# Mutating a minibinder against a Prevotella DUF1573 protein

The target is a DUF1573 domain-containing protein from unclassified Prevotella.

Target sequence: MKIHCGRIGIIVFFMCIVYSSCTKNKQKSLVLSKYECNFGKVRHGVLCADFVKLYNKGKKDIRVSRVGGDCGCTTVLIDRRIIVPGDSTVLHFSLDTKEKIGKIVNYIIIEANTDSVVHYVRLLATVE

Starting binder sequence: GIILYIKIKSMSSKEITRLVKRLAKLLEKYAKKDEEIAIEIAYNLFRIILRYGTKKERKKFLKIFKKLLKTSKKKKYYKLFKSYYNFLKRI

Computed backbone of the complex, before any changes:
Amino acid sequence: MKIHCGRIGIIVFFMCIVYSSCTKNKQKSLVLSKYECNFGKVRHGVLCADFVKLYNKGKKDIRVSRVGGDCGCTTVLIDRRIIVPGDSTVLHFSLDTKEKIGKIVNYIIIEANTDSVVHYVRLLATVE
Amino acid sequence: GIILYIKIKSMSSKEITRLVKRLAKLLEKYAKKDEEIAIEIAYNLFRIILRYGTKKERKKFLKIFKKLLKTSKKKKYYKLFKSYYNFLKRI
């Protein structure tokens, strides 16, 4: 009887510890509306353009320190570099297809004062 | 601040490999001497590896960054370089 009462108390205490551990808060502060943009089949020489929204889902201002592409064929422009909590901004980008025929895999690179500094959008196209 | 953007025009695979080696050497030098310059070199090295890097060159990049990250926890570039490392390791 004493052992069973002690074991019941230990089980309840252990469950409380497990719940505390399970409530570990993992927050992504910067969330993108999409992480991939596939332009599909395009004729070479076409300028492919799109946008992505950047959402501040965190509790502090987000400062975007750098936007760019992995090559000069990509133009990137962001409307605002400071995003207050609960707000969003728009990142505009274009892909110039004049230099390459075939499959393209490019990255838009976004750097911010978030825990994970680098964020990306993968750009896909098949240039004919 | 200082902004460095290296353009790749009409370079062969061999020339790109040489450029990657030179940037890696410069990064190791400036990681100790000038964090702002190191950040700009690392950005260009990361872009070039993403766009043009072979699997071998990606592995070399990961080794260099892993080494730098071991001794750089207090540097202002630490979170940035860790993010480059983690991204390239994932893809």
């Amino acid at each position: 009887m004493k052992i069973h009462c002690g074991r019941i108390g230990i089980i309840v205490f252990f469950m409380c510890i497990v719940y505390s551990s399970c409530t570990k808060n993992k927050q992504k502060s910067l969330v993108l509306s999409k992480y991939e943009c596939n332009f599909g089949k395009v004729r070479h020489g076409v300028l492919c353009a799109d946008f992505v929204k950047l959402y501040n889902k965190g509790k502090k201002d987000i400062r975007v320190s750098r936007v760019g592409g992995d090559c000069g064929c990509t133009t990137v422009l962001i409307d605002r570099r400071i995003i207050v909590p609960g707000d969003s901004t728009v990142l505009h980008f274009s892909l110039d297809t004049k230099e390459k025929i075939g499959k393209i895999v490019n990255y838009i690179i976004i750097e911010a004062n978030t825990d994970s500094v680098v964020h990306y959008v993968r750009l896909l196209a098949t240039v004919e | 601040g200082i902004i460095l953007y290296i353009k790749i025009k009409s370079m062969s695979s061999k020339e790109i490999t040489r450029l990657v080696k030179r940037l890696a050497k410069l990064l190791e030098k400036y990681a100790k001497k000038d964090e702002e310059i190191a950040i700009e070199i690392a950005y260009n090295l990361f872009r070039i590896i993403l766009r043009y890097g072979t699997k071998k060159e990606r592995k070399k990049f990961l080794k260099i960054f892993k080494k730098l990250l071991k001794t750089s926890k207090k540097k202002k570039y630490y979170k940035l370089f860790k993010s480059y490392y983690n991204f390239l390791k994932r893809i």

All structures and binding effects here are computed, not measured.

Mutant 1. Owing to Y43W, the complex is predicted to strengthen greatly. In the binder's third helix, tyrosine rests against only the target's R66. Tryptophan keeps that contact and reaches the target's G68, I109 and E111, so its broader ring probably covers these strands better. Elsewhere, binder Y5 settles against target G72, and binder K9 forms a salt bridge with target E99. This mutant becomes the parent sequence, the base for further mutations.

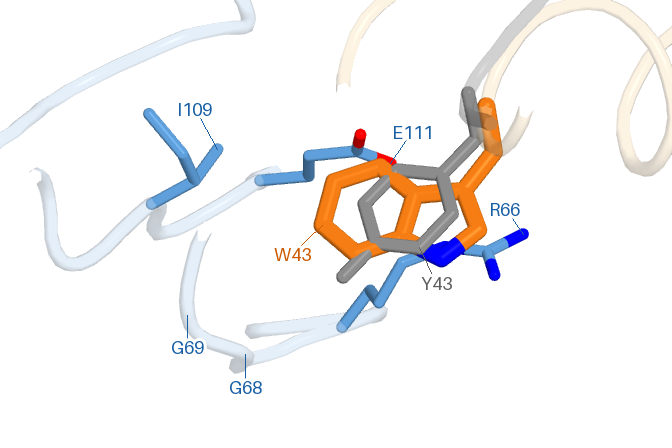
Y43W, with the old side chain in gray, the new one in orange, and target residues R66, G68, G69, I109 and E111 in blue. Each close-up shows one of several predicted models, with close polar atoms joined by dashes; the description keeps to bonds found in a majority of the models.

Mutant 2. The mutant carrying W43E and Y84F is predicted to associate with the target far less readily than the parent sequence. No reliable bound structure emerges, so only the old contacts offer clues. Glutamate replaces the broad ring with a negative charge near target E111, while phenylalanine in helix 5 lacks the hydroxyl that hydrogen bonds to that same residue. Either could be costly, and neither is kept.

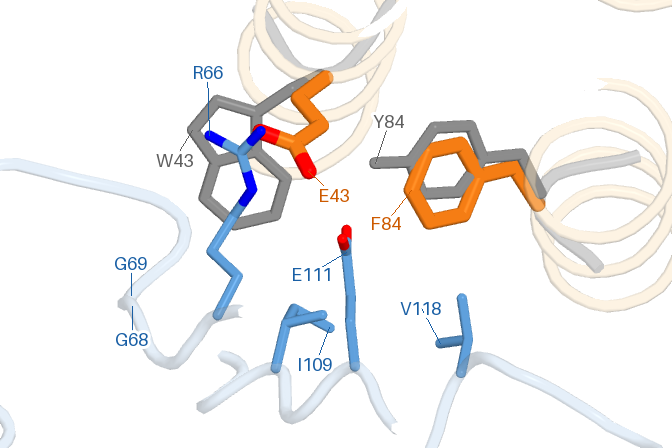
W43E and Y84F overlaid on the parent's pose, with target R66, I109, E111 and V118.

Mutant 3. Together, K9R, E40K and R47P leave a much weaker predicted binder, with no dependable placement on the target. In the parent sequence, K9 pairs with target E99, E40 pairs with target R66, and R47 lies against target D70. K9R preserves its charge, but E40K reverses one and proline may distort helix 3, making those two the likelier causes. All three are dropped.

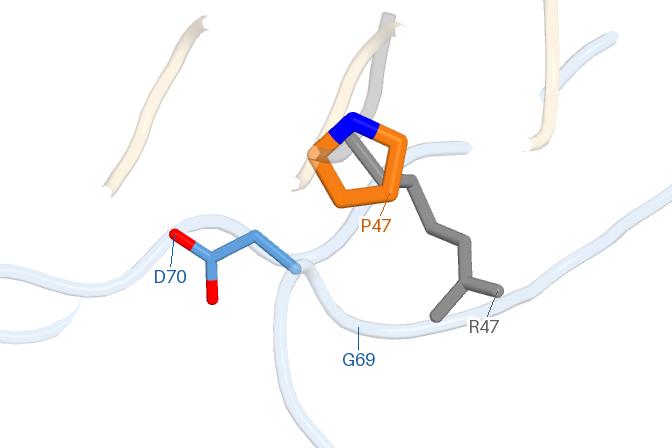
R47P overlaid on the parent's pose, beside target G69 and D70.

Mutant 4. Within the binder's third helix, L50R and R51K sharply decrease predicted affinity. Binder L50 normally nestles among target D70, Y107 and I109, while R51 meets target D70 and C71. The mutant's own contacts are uncertain. Arginine may fit poorly into leucine's largely hydrophobic site, although the lysine could also contribute. The parent sequence stays.

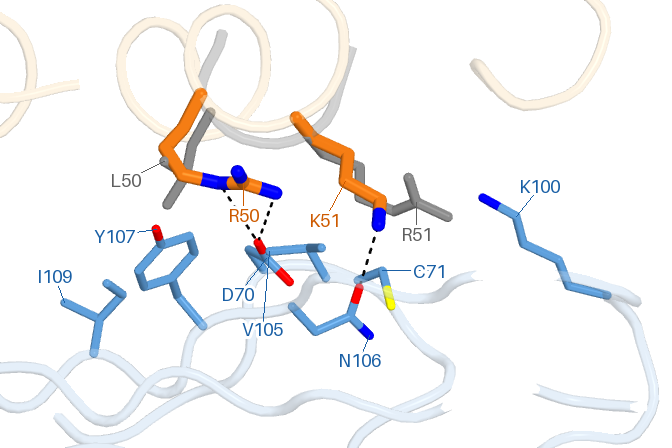
L50R and R51K near target D70, C71, K100, Y107 and I109.

Mutant 5. Applied alone, E40K is predicted to be highly detrimental to binding. The salt bridge to target R66 disappears, the lysine finds no lasting partner, and binder Y5 loses its packing against target G72. Putting a positive charge where the arginine had a negative partner is the likely problem. The mutation is discarded, and it could be enough to account for mutant 3.

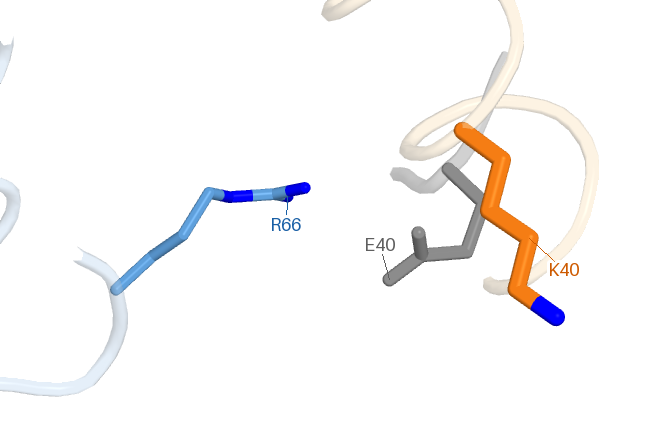
E40K with target R66.

Mutant 6. With K79W and Y84W, the modelled complex weakens severely, and its arrangement becomes unclear. Both sit in helix 5, where K79 touches target D115, and Y84 lies against target V118 and hydrogen bonds to target E111. Two bulky rings may crowd this surface, and tryptophan cannot reproduce the tyrosine hydroxyl's geometry. Their effects cannot be separated, and neither carries forward.

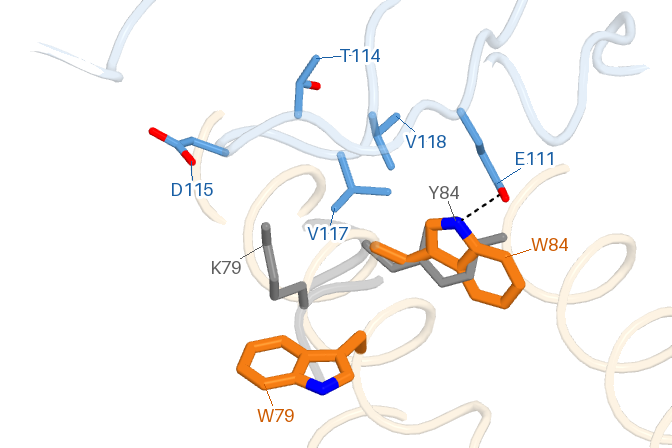
K79W and Y84W with target E111, T114, D115, V117 and V118.

Mutant 7. The L80R and S83D mutant is expected to bind far less readily than the parent sequence. Binder L80 ordinarily contacts target E111 and V117, and S83 hydrogen bonds to the backbone of target V117 and V118. Adding charges to this snug part of helix 5 may carry a cost for shedding water, but there is no trustworthy structure to check. The pair is set aside.

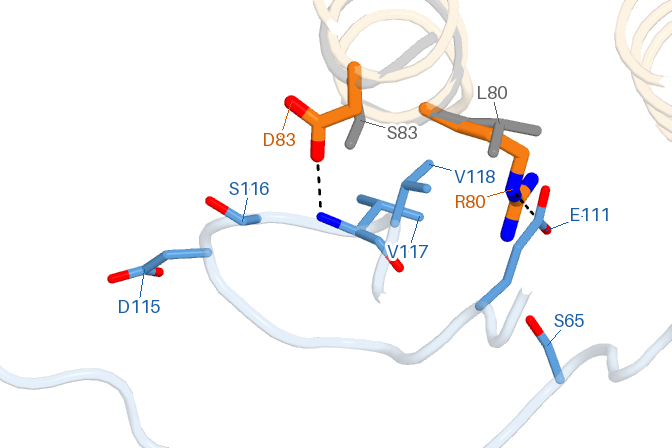
L80R and S83D near target E111, S116, V117 and V118.

Mutant 8. E40M and R51K make the design a far weaker binder in the prediction, with no settled binding mode. Methionine cannot maintain the salt bridge to target R66, which fits the result for E40K. Lysine keeps the charge at binder position 51 but loses arginine's flat tip near target D70 and C71, at an unknown cost. The parent sequence is unchanged.

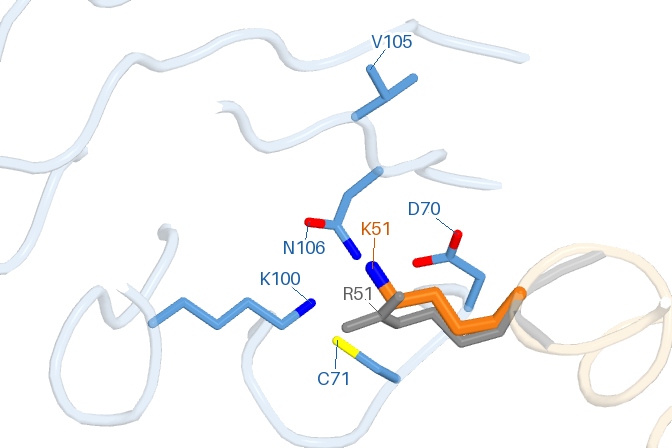
R51K overlaid on the parent's pose, with target D70, C71 and K100.

Mutant 9. In the binder, Y5M and F87M increase computed affinity. Position 5, in helix 1, shifts from target G72 to C71. In helix 5, M87 retains phenylalanine's contacts with target Y107 and Y120 and adds I109, perhaps because a flexible chain follows this hydrophobic surface better. Binder R47 also gains a hydrogen bond to the target's G69 backbone, S83 gains one to target S116, and I91 meets target Y120. Either mutation could be responsible, and both join the parent sequence.

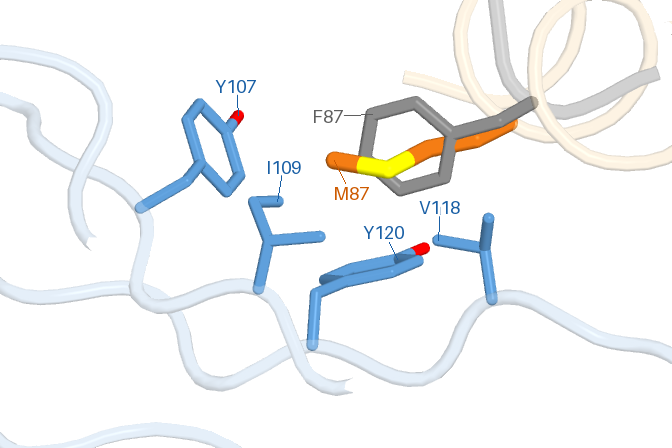
F87M with target Y107, I109, V118 and Y120.

Mutant 10. Applied to this new parent sequence, R47M, L50R and R51G are predicted to harm binding badly. All three original side chains touch target D70, so the mutations strip two positive charges from around that aspartate while again putting a charge in leucine's place. Glycine may also loosen helix 3. Without a credible bound structure these remain guesses, and the mutant is dropped.

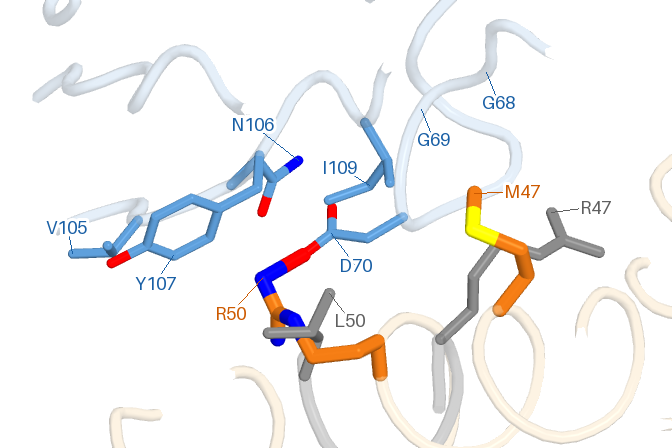
R47M and L50R near target G69, D70, Y107 and I109.

Mutant 11. As a result of L50T, R51L and S83R, the complex is expected to weaken greatly. Its geometry is unresolved, but each mutation has a plausible cost. Threonine offers less hydrophobic surface to target Y107 and I109, leucine removes a positive charge beside target D70, and arginine may be too large where serine approaches the target backbone. None is retained.

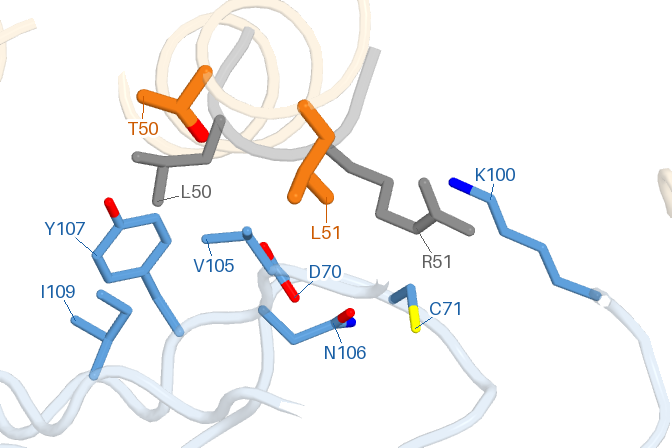
L50T and R51L overlaid on the parent's pose, with target D70, C71, Y107 and I109.

Mutant 12. Carrying R47Y, L50K and R90P, the binder is predicted to associate much less readily, and it cannot be placed with confidence. Tyrosine replaces the arginine bonded to the target's G69 backbone, and lysine brings charge to the patch at target Y107 and I109. Binder R90 only grazes target Y120, but proline could disturb the end of helix 5. The parent sequence stands.

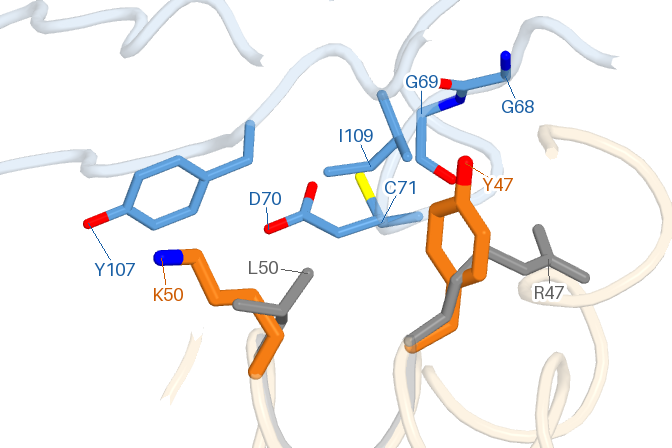
R47Y and L50K overlaid on the parent's pose, with target G69, D70, Y107 and I109.

Mutant 13. I2N, I6K and K9Q leave the design a stronger predicted binder. Neither isoleucine has a lasting target contact, whereas N2, in the opening loop, brushes target G69, and K6, in helix 1, rests on target G72. Binder position 9 moves from target E99 to G72 as well. Polar side chains may suit the exposed backbone here, though none can be credited alone. Binder W43 also gains target V67, while R51 loses target C71. All three mutations enter the parent sequence.

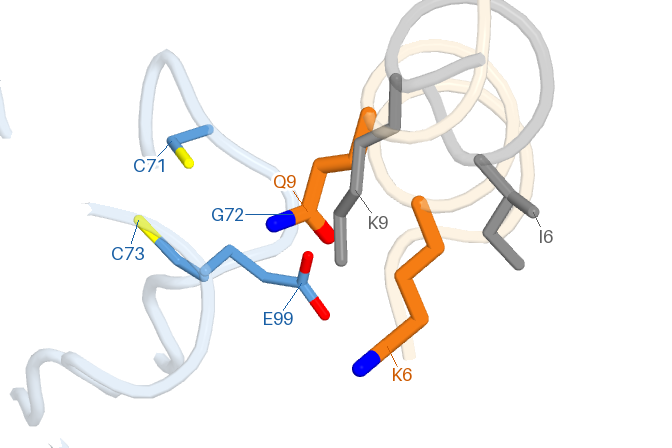
I6K and K9Q with target C71, G72, C73 and E99.

Mutant 14. Within the binder, G53R and S83D barely alter predicted affinity. Loop position 53 has no stable target contact before or after. D83 keeps the backbone hydrogen bonds to target V117 and V118 but gives up the bond to S116 and the packing against V117, and binder L50 loses target I109. Aspartate thus seems tolerated, which points toward L80R as the trouble in mutant 7, albeit in a different background. Neither mutation is adopted.

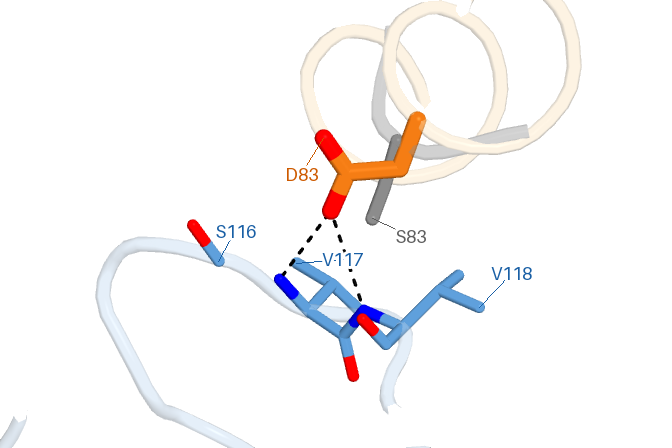
S83D beside target S116, V117 and V118.

Mutant 15. Applied at the binder's last residue, I91M is predicted to be detrimental to binding. Isoleucine touches both Y107 and Y120 on the target, while methionine reaches only Y107. Farther away, binder L50 loses target D70 and Q9 gains target C73. A compact, branched side chain may sit better against the tyrosines than a long, mobile one. The parent sequence keeps I91.

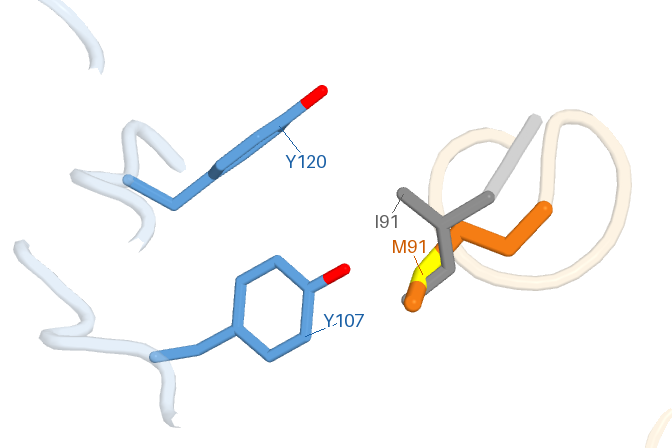
I91M with target Y107 and Y120.

Mutant 16. With I8A, the modelled complex stays about as strong as before. Neither side chain at this helix 1 position makes a persistent target contact, which probably explains the tolerance. Binder M5 slips away from target C71 at no evident cost. The mutation is not carried forward.

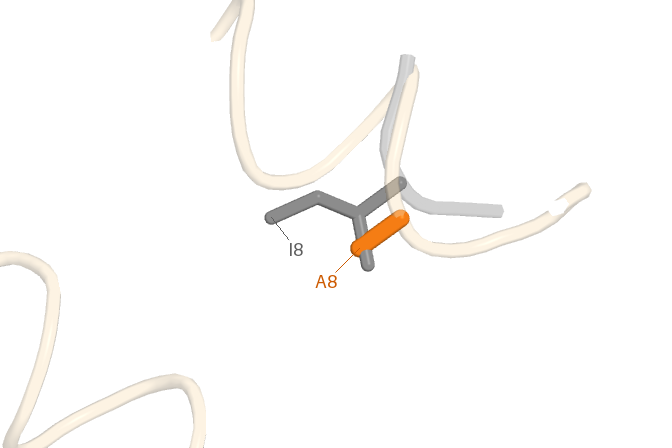
I8A, with no target residue close enough to be drawn.

Mutant 17. The Q9D and R22K mutant is predicted to associate about as readily as the parent sequence. Aspartate trades glutamine's packing against target G72 for a hydrogen bond to its backbone, while position 22, in helix 2, has no regular target partner either way. Binder W43 loses target V67 and K79 loses target D115, so gains and losses may cancel. The parent sequence remains.

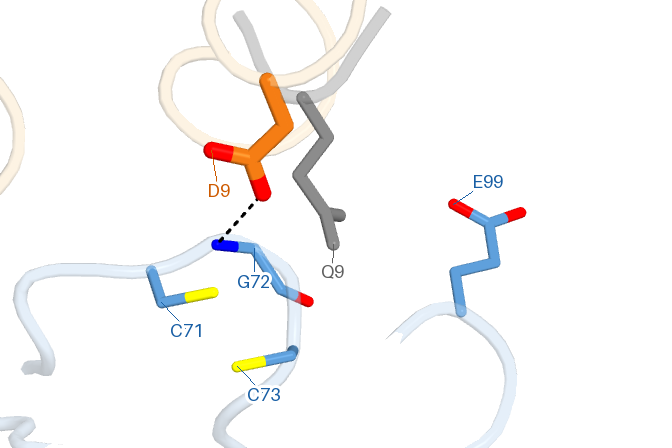
Q9D with target C71, G72, C73 and E99.

Mutant 18. I39E, S83D and I91V leave a roughly equivalent predicted binder. In helix 3, E39 turns a glancing contact with target R66 into a salt bridge. D83 again holds the target backbone but loses S116, and V91 keeps target Y107 but loses Y120. Binder K79 gains target V117, and L80 loses target E111. The new bridge may offset the losses, or branched valine may simply suit position 91 better than methionine. None is adopted.

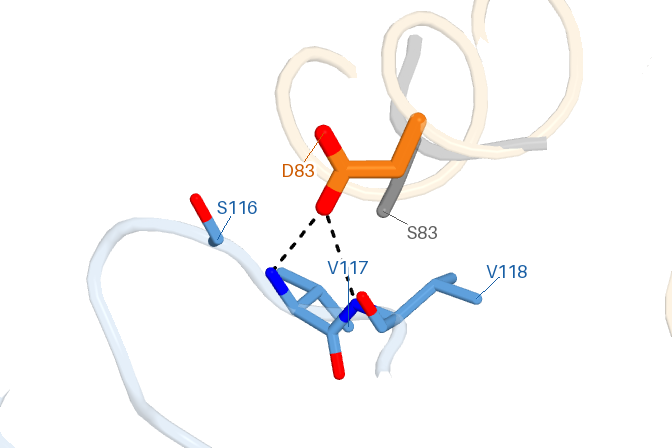
S83D with target S116, V117 and V118.

The best design overall is mutant 13, which carries I2N, Y5M, I6K, K9Q, Y43W and F87M. It is predicted to bind far better than the starting binder, and its interface is modelled with confidence.

Final binder sequence: GNILMKKIQSMSSKEITRLVKRLAKLLEKYAKKDEEIAIEIAWNLFRIILRYGTKKERKKFLKIFKKLLKTSKKKKYYKLFKSYYNMLKRI

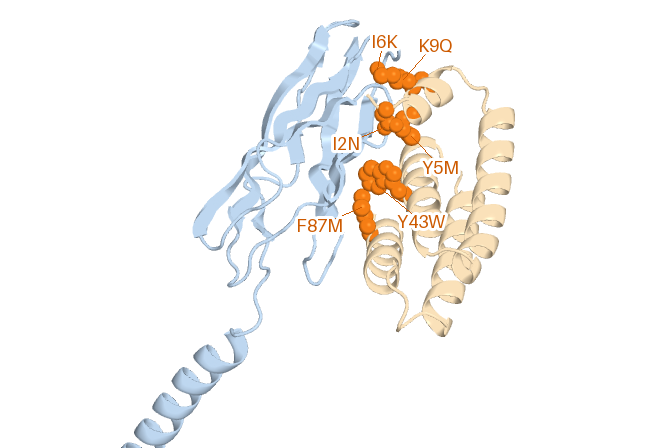
The final complex, with the target in pale blue, the binder in pale orange, and side chains that differ from the start as orange spheres.

The predictions favor an interface carried by binder helices 3 and 5. The clearest preferences, each isolated by a single mutation, are tryptophan at 43, spanning the target strands from R66 to E111, and glutamate at 40, facing target R66. Contacts and combined mutations also suggest keeping a hydrophobic leucine at 50 against target Y107 and I109, and arginines at 47 and 51 near target G69 and D70.

Along helix 5 and the tail, the favored binder has leucine at 80, a small hydrogen-bonding residue such as serine or aspartate at 83, and tyrosine at 84 for target E111. Flexible methionine at 87 and branched isoleucine at 91 cover the target's Y107 and Y120. In helix 1, methionine at 5 and polar residues at 6 and 9 appear to suit the target loop from D70 to G72.

The predictions argue against lysine at binder position 40 and methionine at 91. Less certainly, because these mutations come in groups, they discourage polar or charged residues at 50, arginine at 80 or 83, replacing Y84, and proline within the contacting helices.